Engineer: The target is a bacterial HicA-like toxin from a HicAB toxin-antitoxin system. Its site is a patch of helices and adjoining loops, mixing leucines with charged side chains. The binder is a nanobody, numbered sequentially.

Target: MGKIEKTLDSVLRGTSDANISFKDLCKLLKTLGFTERVRGDHFIYTKPQIEEILNIQPIGALAKAYQVKQVRTVILKYKLGNFHGS

Starting nanobody: QVQLQESGGGLVQPGGSLRLSCAASGFTKNYILDSWVRQAPGEGREWVSYISYSGDFTYYADSVKGRFTIARDNVKNTLYLLMDSLKSDDTAVYYCARATLRFLRGSFSGNSAVWGQGTQVTVSS

Analyst: All structures and binding effects here are predictions, with no binder made or assayed. Each candidate is compared with the reference, the best design so far.

Engineer: What does S52N in the binder's CDR2 do?

Analyst: Predicted affinity is higher, and it becomes the reference. Serine only grazes target L76, whereas the longer asparagine packs against it and hydrogen-bonds to the target's L12 backbone. Binder S54 also gains hydrogen bonds to target R13 and packing on G14.

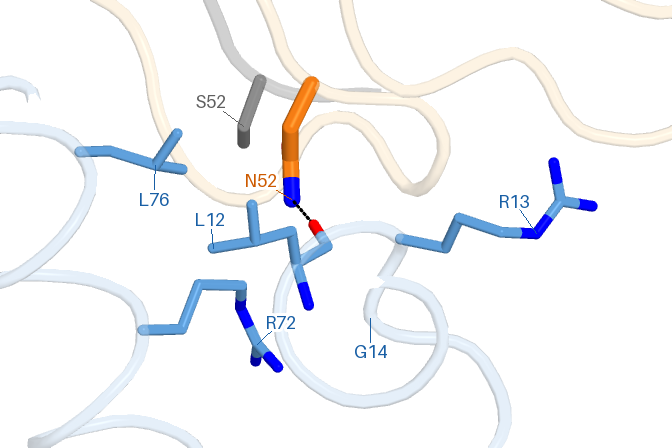
S52N beside target L12, R13, G14 and L76, with the old side chain gray, the new orange and target residues blue. Throughout, dashed lines are the polar contacts of just the one model drawn; only those that persist from model to model count as bonds in the text.

Engineer: And F57Y, also in CDR2?

Analyst: It is predicted to be neutral, so the reference keeps phenylalanine. Both rings rest on target T73 and L76. Tyrosine loses the K77 contact, and its hydroxyl brings no apparent benefit.

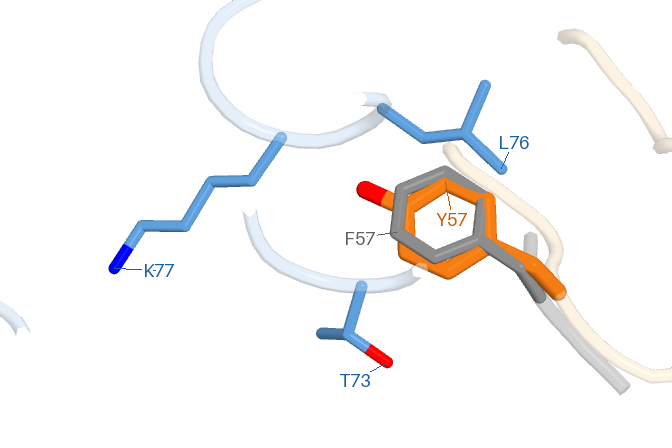
F57Y with target T73, L76 and K77.

Engineer: How about R102Y in CDR3?

Analyst: This candidate scores above the reference and replaces it. Arginine has no consistent partner, while tyrosine packs against target L8, L12, N82 and F83, plausibly covering hydrophobic surface. The pose shifts: binder I32 reaches target D9, and binder L104 takes over from L101 on target L8.

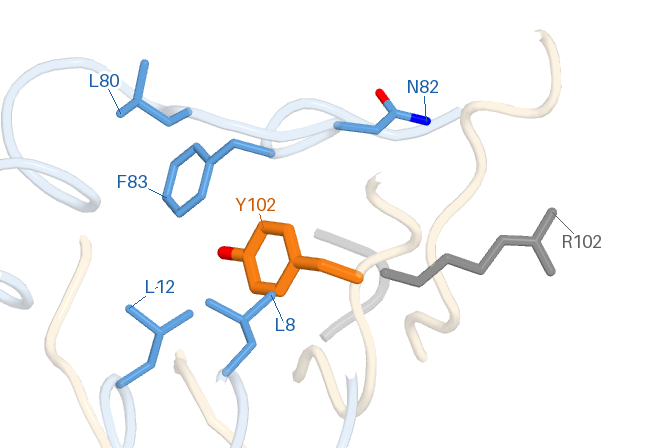
R102Y with target L8, L12, N82 and F83.

Engineer: What happens with Y50D in CDR2?

Analyst: Predicted affinity is far lower. Tyrosine hydrogen-bonds to the target's L76 backbone and lies against K79 and F83. The candidate has no reliable pose, but aspartate probably lacks the reach and surface to do either job.

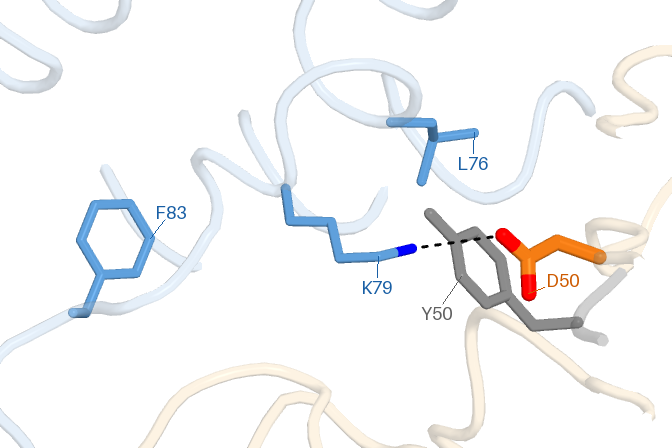
Y50D with target L76, K79 and F83.

Engineer: And K29D in CDR1?

Analyst: It scores far below the reference and cannot be placed confidently. The lysine has no lasting contact with the target, so contacts don't explain this loss.

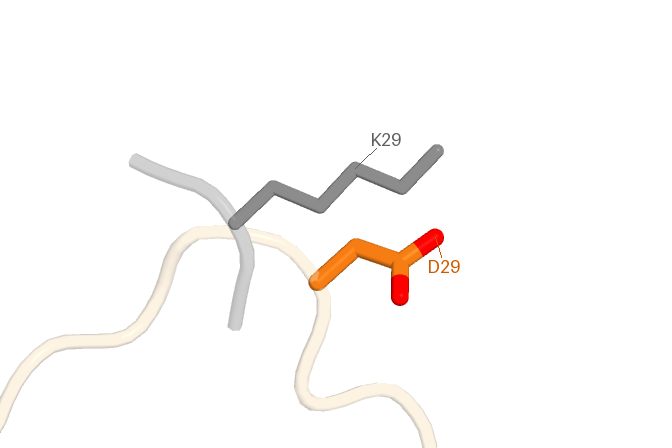
K29D laid onto the reference pose, with no target residue close enough to draw.

Engineer: What about Y59L in CDR2?

Analyst: That replacement is predicted to be strongly deleterious, leaving the pose uncertain. Tyrosine merely brushes target K79, too little to account for such a drop.

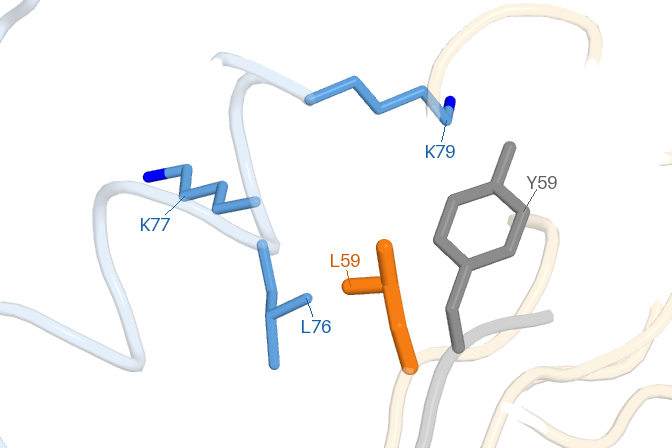
Y59L with target L76, K77 and K79.

Engineer: How does I32N in CDR1 fare?

Analyst: Predicted affinity is much lower. Isoleucine packs against target D9, L12 and R13; asparagine still touches L12 and R13 and hydrogen-bonds to D9. The pose moves, with binder Y102 trading target L12 for M1. The new bond apparently cannot make up for a hydrophobic side chain.

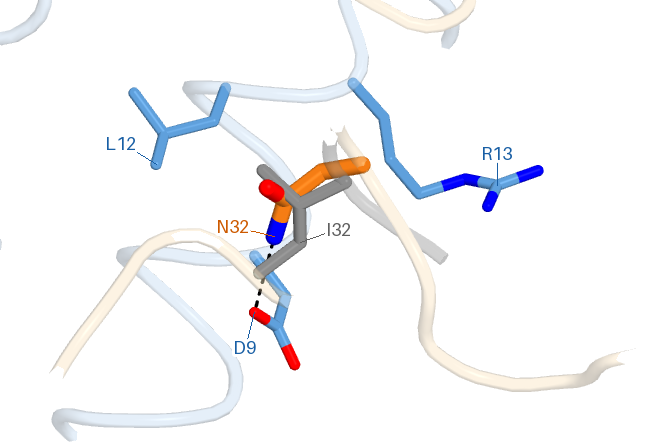
I32N with target D9, L12 and R13.

Engineer: And Y53L in CDR2?

Analyst: It scores far below the reference. The tyrosine lies against target R13 and T15, and with leucine no dependable pose emerges. A branched side chain may substitute poorly for a flat ring alongside arginine.

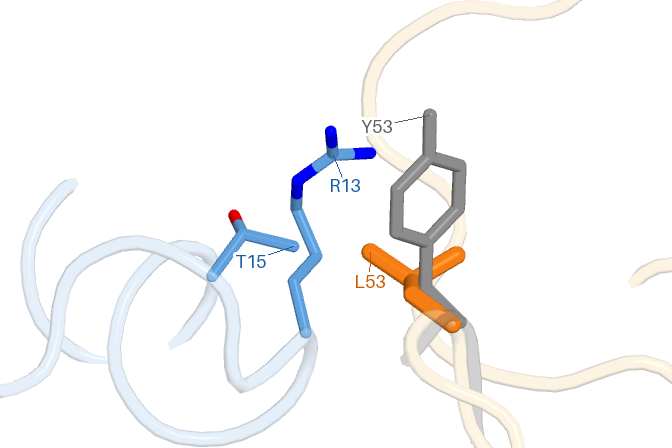
Y53L laid onto the reference pose, with target R13 and T15.

Engineer: What does Y31Q in CDR1 do?

Analyst: It is predicted to be highly deleterious, and the binder's placement becomes unclear. Binder Y31 hydrogen-bonds to target R13 through its own backbone, which glutamine could also do, so that contact leaves the result unexplained.

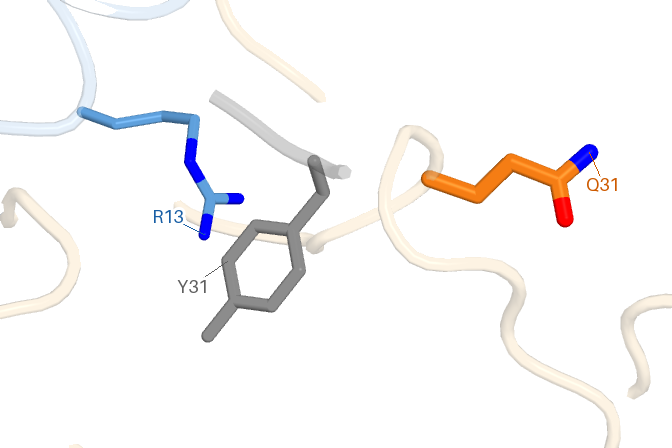
Y31Q laid onto the reference pose, with target R13.

Engineer: Back in CDR2, what about Y53P?

Analyst: Predicted affinity is far lower, with no trustworthy pose. Like leucine, proline removes the aromatic ring from target R13 and T15, the likely shared problem. It may also distort the loop.

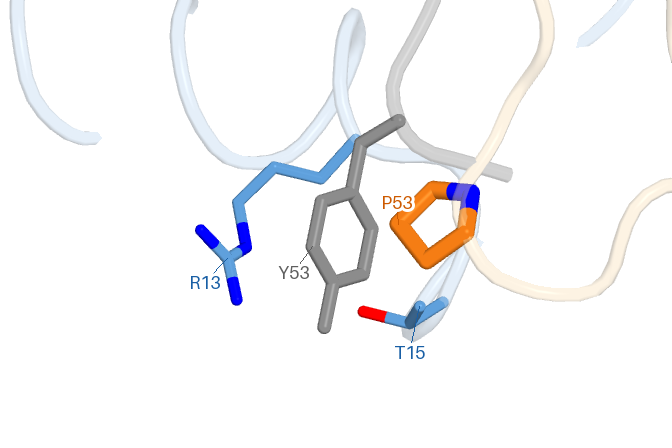
Y53P with target R13 and T15.

Engineer: And next door, S54D?

Analyst: The candidate scores far below the reference and has no settled pose. Serine hydrogen-bonds to the target's R13 backbone through both its backbone and its hydroxyl, and sits against G14. Aspartate is larger and cannot donate the hydroxyl's bond, which may matter more than any attraction to arginine.

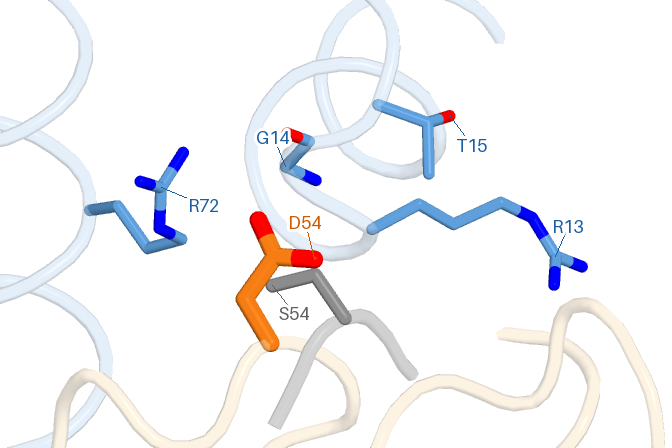
S54D with target R13, G14, T15 and R72.

Engineer: What comes of N111Y in CDR3?

Analyst: Predicted affinity is higher, making this the reference. Asparagine makes no stable contact, whereas tyrosine hydrogen-bonds to the target's L80 backbone. As the pose shifts, binder L101 gains target L8 and D9, and binder F108 gains L8. Binder Y102 leaves target L8 and L12, and binder L104 leaves L8. The benefit may reflect both tyrosine's reach and this repacking.

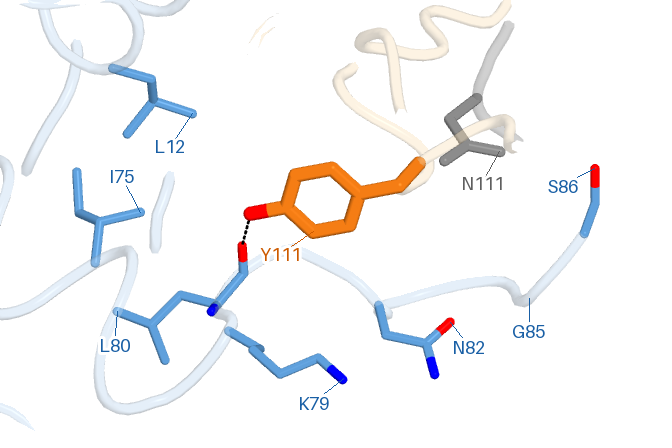
N111Y with target K79, L80 and N82.

Engineer: How about N52H in CDR2?

Analyst: It is predicted to be severely deleterious, with no convincing pose. Asparagine bridges the target's L12 backbone and L76. Histidine's ring may be too bulky for a space where serine seems too short.

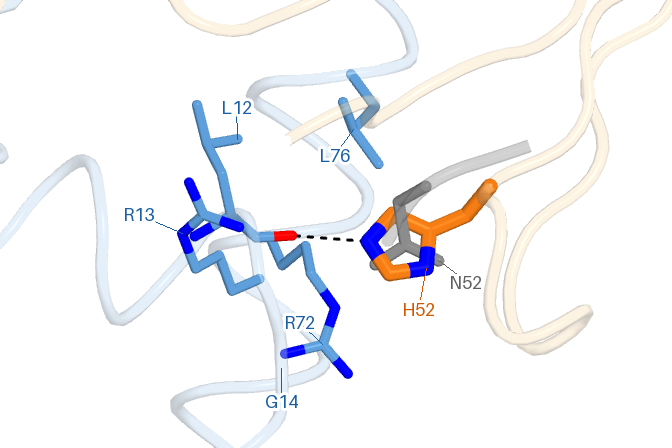
N52H with target L12, R13, G14 and L76.

Engineer: And Y50R in the same loop?

Analyst: It scores far below the reference, and its placement is unresolved. Tyrosine bonds to the target's L76 backbone and packs against K79, which might repel arginine. Since aspartate fares badly too, losing tyrosine's fit is the simpler inference.

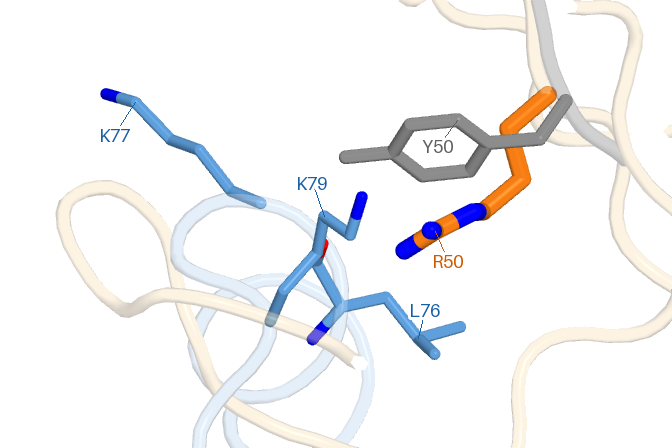
Y50R laid onto the reference pose, with target L76, K77 and K79.

Engineer: What does F57L do in CDR2?

Analyst: Predicted affinity is lower. Phenylalanine covers target T73 and L76, while leucine touches R72 instead, and binder Y50 moves its packing from target K79 to L76. Given that tyrosine is tolerated here, this helix surface seems to prefer a ring.

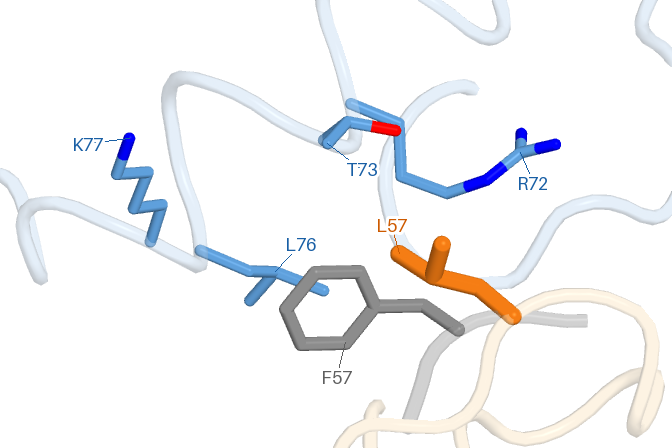
F57L with target R72, T73, L76 and K77.

Engineer: And I32D in CDR1?

Analyst: That candidate scores far below the reference and cannot be positioned reliably. Isoleucine nestles against target L12 and R13. As with asparagine, a polar group probably suits that spot poorly, and nearby target D9 may add repulsion.

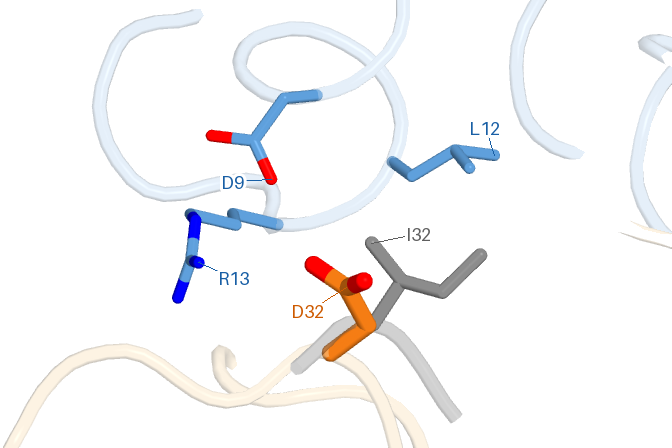
I32D with target D9, L12 and R13.

Engineer: What about S54W in CDR2?

Analyst: Predicted affinity is much lower, and the pose is in doubt. Serine sits close against target G14, bonded to the R13 backbone. Tryptophan, like aspartate, probably disrupts a fit that needs a small hydrogen-bond donor.

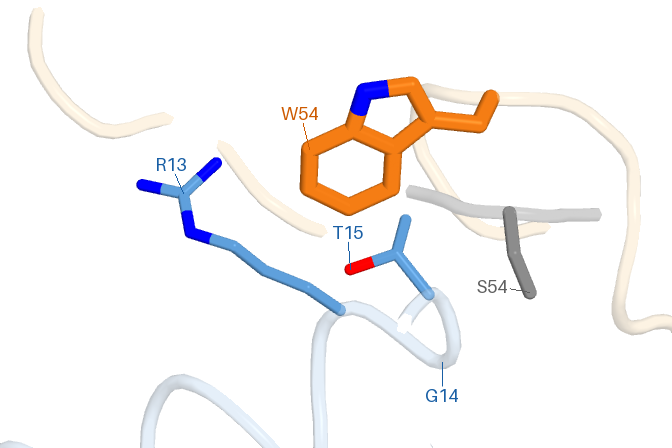
S54W with target R13, G14 and T15.

Engineer: Which design is best overall?

Analyst: The one carrying S52N, R102Y and N111Y. It scores far above the start, with moderate confidence in its predicted interface.

Its sequence: QVQLQESGGGLVQPGGSLRLSCAASGFTKNYILDSWVRQAPGEGREWVSYINYSGDFTYYADSVKGRFTIARDNVKNTLYLLMDSLKSDDTAVYYCARATLYFLRGSFSGYSAVWGQGTQVTVSS

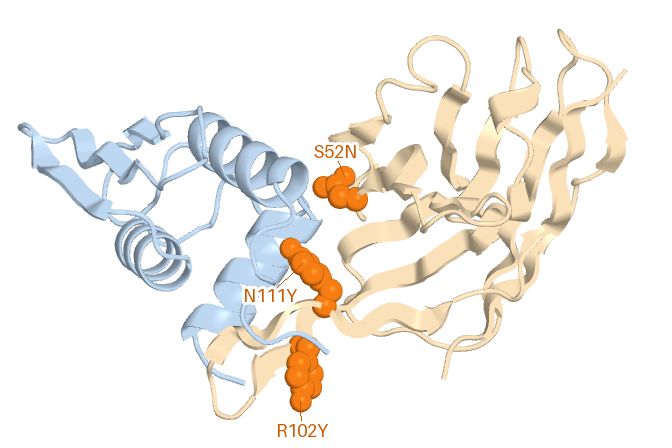
The final complex, target pale blue and binder pale orange, with the side chains changed by S52N, R102Y and N111Y as orange spheres.

Engineer: What does this target want from a binder?

Analyst: The predictions favor hydrogen bonds to its backbone, surrounded by hydrophobic packing. Binder Y50, N52, S54 and Y111 reach the backbone of target L76, L12, R13 and L80, respectively. That suggests tyrosine's length at 50 and 111, a compact amide at 52 and a small hydroxyl at 54.

Around these, they favor a hydrophobic side chain at binder 32 against target L12, and aromatic rings at binder 53 and 57 against target R13 and L76, respectively. Binder D56 keeps a salt bridge to target R72, while binder L101, F103 and F108 cover the region around target E5, L8 and D9, though no replacement tests those binder positions. Tyrosine at binder 102 helps when introduced, but its packing does not persist in the final pose.

The predictions argue against polar side chains at binder 32, charges at 50, bulk at 52 or 54, and losing the aromatic ring at 53 or 57. They also favor keeping binder K29, Y31 and Y59, whose replacements cost far more than their contacts suggest.